User: My target is a GNAT family acetyltransferase from Bacteroidota, or one domain of it: MIYTTVTTHQELEQIHALNKANVKQNFTADQMQQNGFLTWLYSLELLQQLHQLAPSVIAKDGDVVAGYALVTPREAAAFHADLQLMISHTDDMVYNGKPLKAYDYYIMGGICVHADYRGQGLVNGLYLHHKTVYSPRYFPLVTEISTSNTRSQAAHEKVGFRTIHTYNDGVDDWNVVVWDWA

My starting design is a 64-residue minibinder: SRRRFDVRDDDGRLIARVDDRGRVVQNNDPDWTFRFMNSPDGRTLQVAASREDNTSIFFEFELQ

Where do they meet?

Expert: Binder strands 4, 5 and 6 lie against a target helix that includes A81, D82, L85 and H89. The binder also reaches target L41 and S43, and the stretch from Y167 to V171. All structures and outcomes here are computed predictions, not measurements.

User: What's the binding outcome of F58->W in the binder?

Expert: A large predicted reduction from the start, our baseline. On strand 6, F58 rests against target A81, Q84 and L85. The tryptophan variant has no reliable placement, perhaps because its larger ring does not fit there.

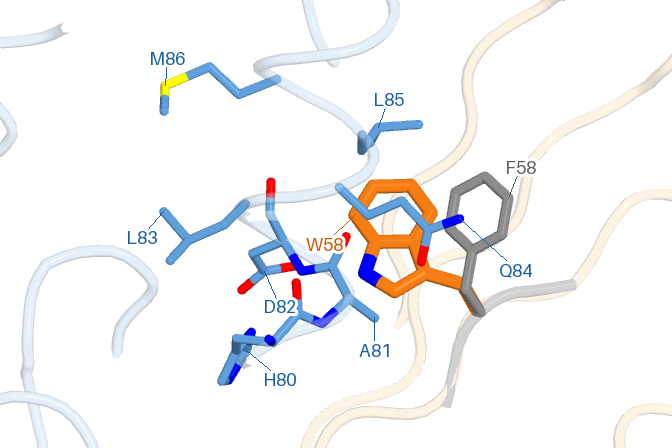
F58->W overlaid on the baseline pose, with the old side chain gray, the new one orange and target H80 through M86 blue. Here and below, any dashes link polar atoms that lie close in one sampled model; the text goes by what most predictions agree on, which may be fewer bonds.

User: Does binding rise after F58->H?

Expert: No, it is predicted to fall, and the pose becomes uncertain. Histidine is smaller and more polar, so it probably covers target A81 and L85 less well. F58 stays.

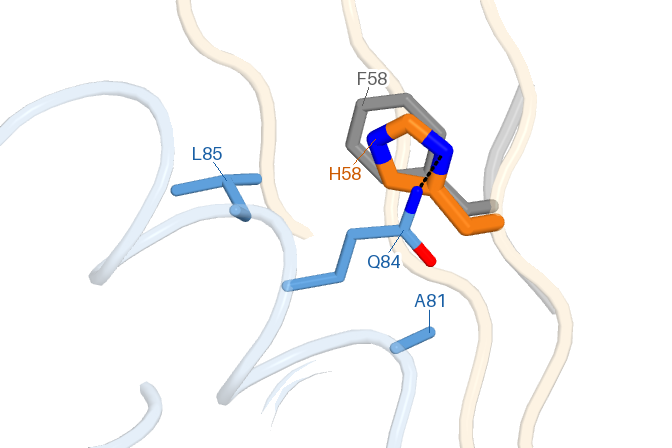
F58->H with target A81, Q84 and L85.

User: Before I order S56->Q, does it hurt binding?

Expert: Yes, predicted binding suffers badly. S56, on strand 6, sits against target H80 and A81 and hydrogen-bonds to the A81 backbone. Glutamine gives no trustworthy pose and may be too long for that close approach.

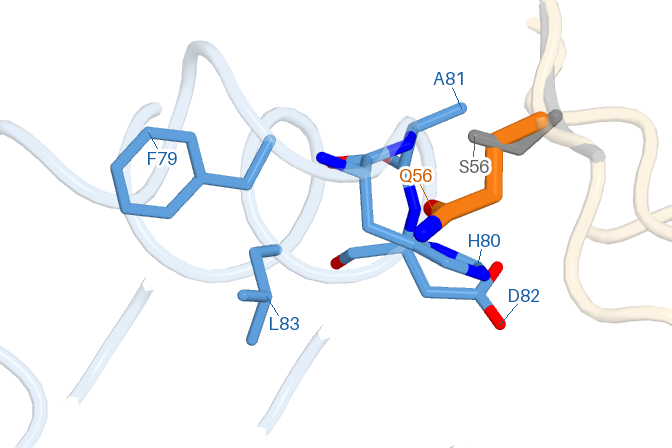
S56->Q overlaid on the baseline pose, with target F79 through L83.

User: Say what S56->A does to the interaction.

Expert: It loosens the modelled interaction greatly, leaving no dependable pose. Alanine should fit where serine does, so the likely cost is the missing hydroxyl and its bond to the backbone of target A81.

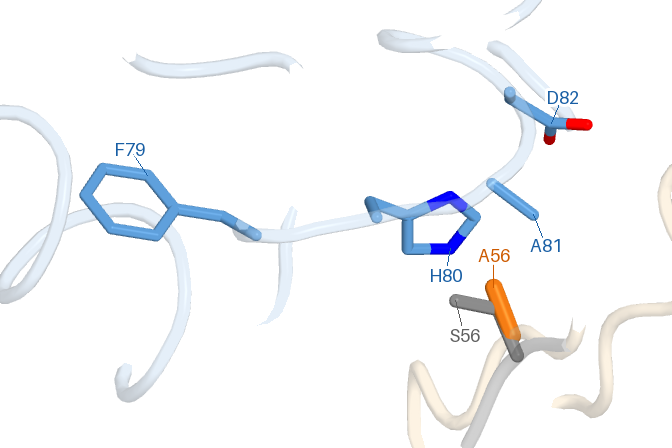
S56->A overlaid on the baseline pose, with target F79 through D82.

User: What's the outcome of S39->N?

Expert: A large reduction in predicted binding. Binder loop residue S39 only grazes target H89, and the variant cannot be placed confidently. So light a contact does not explain the loss.

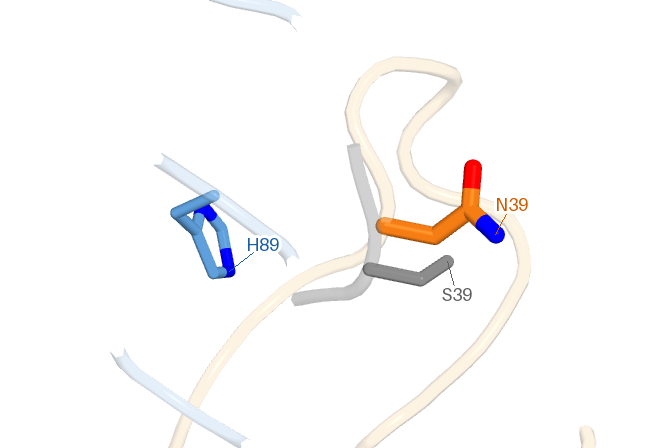
S39->N overlaid on the baseline pose, with target H89.

User: Determine whether binding rises after F34->I.

Expert: Yes, it is predicted to rise, and this variant becomes the baseline. F34, on strand 4, has no consistent target contact, and isoleucine merely brushes target Q33, which hardly accounts for the gain. Beta-branched residues favor strands, so isoleucine may steady the one carrying binder R35 and M37.

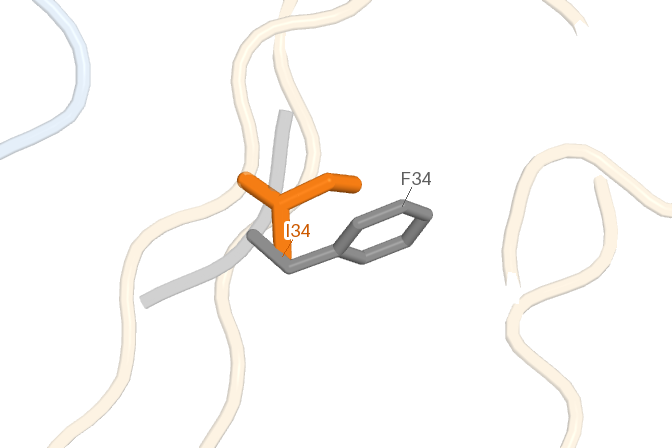
F34->I, with no target residue close enough to be drawn.

User: Would R35->M hurt binding?

Expert: Yes, computed binding drops sharply. In this baseline, R35 on strand 4 forms a salt bridge with target D82, lies against W40 and hydrogen-bonds to the M32 backbone. Methionine keeps much of the length but lacks the charge and hydrogen-bond donors, plausibly why no clear pose emerges.

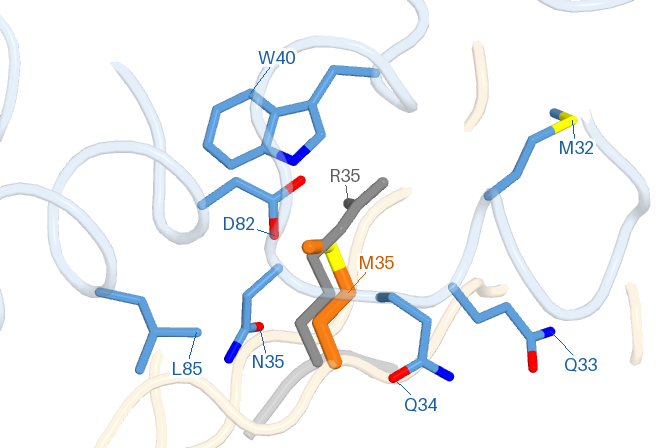
R35->M overlaid on the baseline pose, with target residues including M32, W40 and D82.

User: What does S56->I do to the interaction?

Expert: It greatly loosens the predicted interaction, and the placement is unreliable. Isoleucine adds bulk beside target H80 and A81 and has no hydroxyl. With glutamine and alanine also losing, the position seems to need both small size and a hydrogen bond.

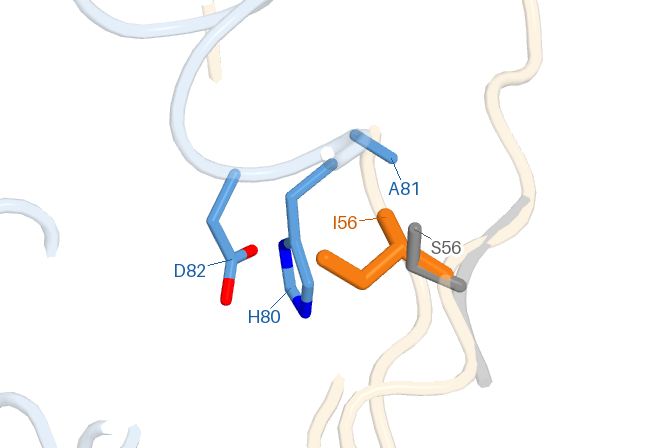
S56->I overlaid on the baseline pose, with target H80, A81 and D82.

User: What's the binding outcome of R35->L?

Expert: A large predicted reduction, with no settled pose. Like methionine, leucine cannot pair with the negative charge of target D82, suggesting that hydrophobic contact alone cannot replace arginine.

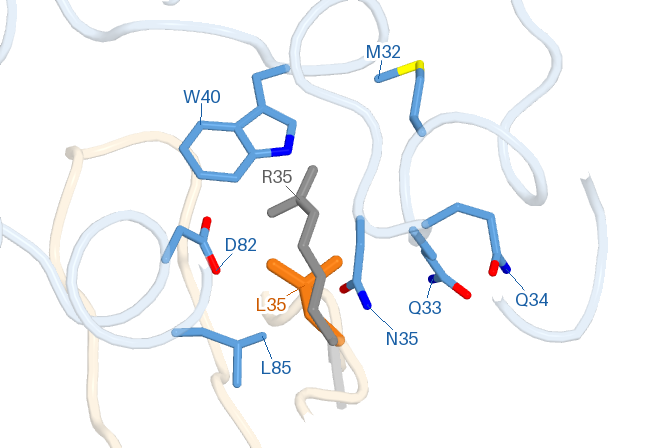
R35->L overlaid on the baseline pose, with target residues including M32, W40 and D82.

User: Does binding rise after F36->T?

Expert: Yes, modelled binding rises. F36, on strand 4, only skims target L85 and D169, whereas T36 makes a backbone-to-backbone hydrogen bond with D169. Neighboring binder R35 also comes to rest on D169 and leaves target W40. Since the new bond uses the main chain, the smaller, strand-favoring threonine probably helps by letting the backbones align. T36 joins I34 in the baseline.

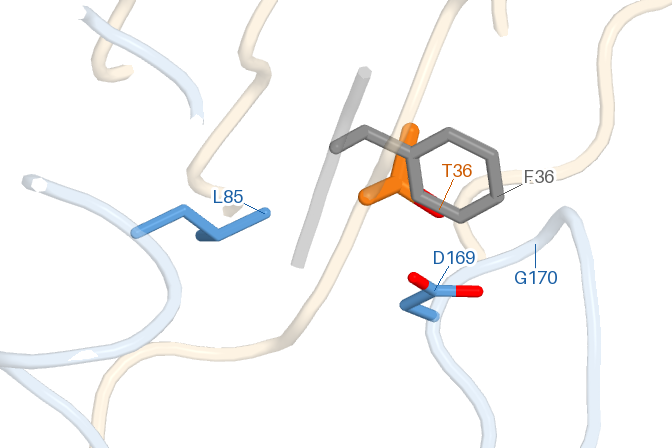
F36->T with target L85, D169 and G170.

User: Before A48->I goes on the order sheet, does it hurt binding?

Expert: Yes, binding is expected to suffer severely. The methyl of A48, on strand 5, nestles against target A81, D82 and L85. Isoleucine yields no reliable pose; its branched bulk may hold the sheet away from the helix.

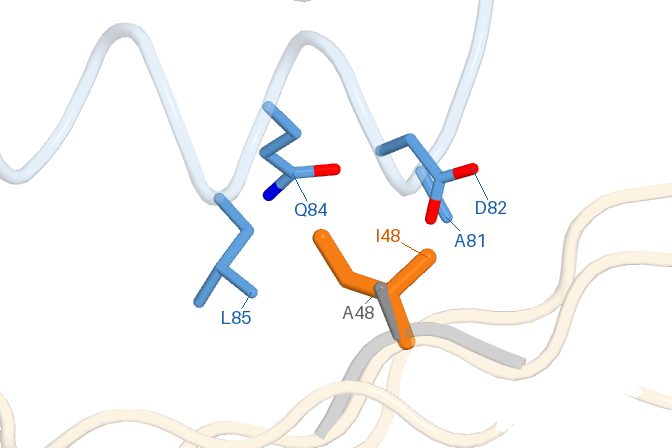
A48->I overlaid on the baseline pose, with target A81, D82, Q84 and L85.

User: Say what Q46->H does to the interaction.

Expert: Nothing notable; the predicted interaction holds. Q46, on strand 5, hydrogen-bonds to target H89 in the starting design, but in this baseline it only brushes L85 and S88. Histidine lightly touches those two and H89. Such marginal contact may explain the tolerance, and the baseline keeps Q46.

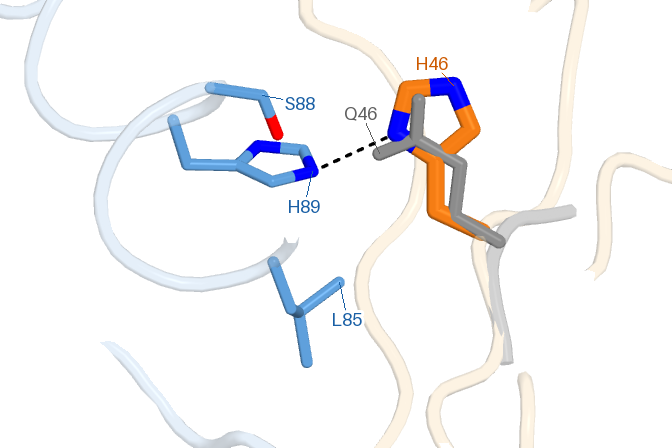
Q46->H with target L85, S88 and H89.

User: What's the outcome of A48->L?

Expert: A large reduction in computed binding, with the pose in doubt. Leucine branches farther from the backbone than isoleucine, yet it too seems oversized for the space by target A81, D82 and L85.

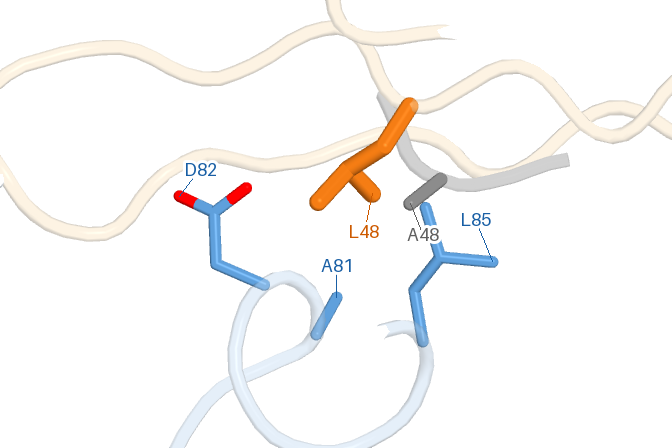
A48->L with target A81, D82 and L85.

User: Determine whether binding rises after A48->N.

Expert: No, predicted binding falls steeply, again without a dependable placement. Polar and hydrophobic substitutions both lose here, which points to size as the shared problem against the target helix. A48 stays.

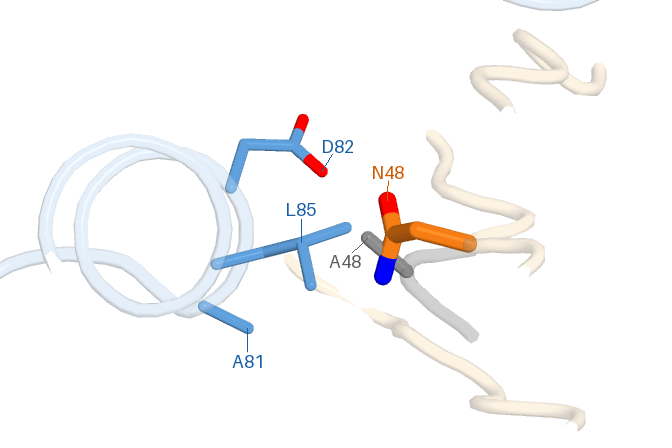
A48->N with target A81, D82 and L85.

User: Does M37->F hurt binding?

Expert: Yes, modelled binding suffers greatly. M37, on strand 4, spans target L85 and H89 on the helix and Y167 and D169 beside it. The variant has no convincing pose, possibly because a rigid ring cannot follow that surface as flexible methionine does.

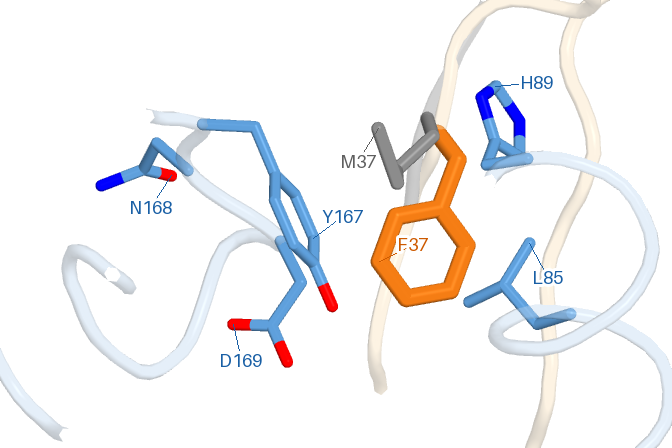
M37->F overlaid on the baseline pose, with target L85, H89 and Y167 through D169.

User: What does V24->I do to the interaction?

Expert: The predicted interaction is essentially unchanged. Neither side chain makes steady target contact from this binder loop. Binder R35 gains some packing against target D82, without a meaningful benefit, so V24 stays.

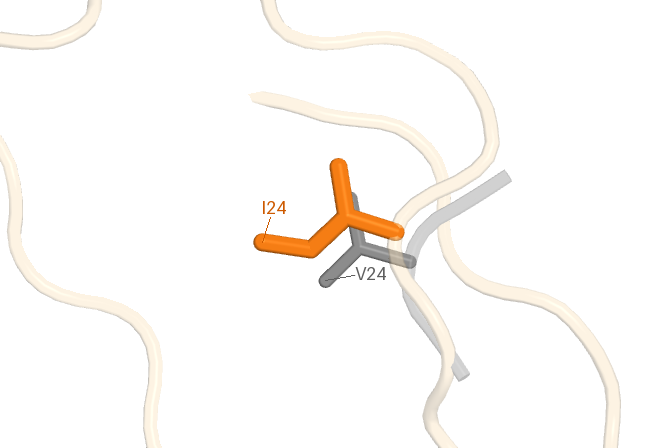
V24->I, with no target residue close enough to be drawn.

User: Which design is best overall?

Expert: The one carrying F34->I/F36->T: SRRRFDVRDDDGRLIARVDDRGRVVQNNDPDWTIRTMNSPDGRTLQVAASREDNTSIFFEFELQ

It is predicted to bind far better than the start, with a confidently modelled interface.

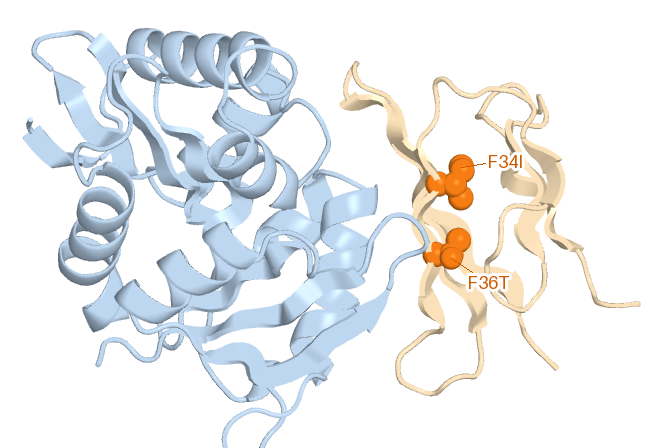
The whole final complex, target pale blue and binder pale orange, with the side chains from F34->I/F36->T as orange spheres.

User: What does this target want from a binder?

Expert: The predictions favor a sheet fitted closely against the target helix. On binder strand 4, they favor arginine at 35, which in the final design forms salt bridges with target D82 and D169 and a hydrogen bond with T39, and flexible, hydrophobic methionine at 37. They prefer beta-branched I34 and T36 to phenylalanines, with the T36 backbone bonding to target D169.

On strands 5 and 6, they favor tiny alanine at 48, serine's short hydroxyl at 56 and phenylalanine at 58. The final interface also pairs binder P40 with target D92, binder S50 with target D82, binder E52 with target L41 and binder N54 with target S43, though no variant tests those positions.

The predictions argue against swapping binder R35 for an uncharged hydrophobic residue, enlarging A48, replacing S56, or using phenylalanine at 37, asparagine at 39, or tryptophan or histidine at 58.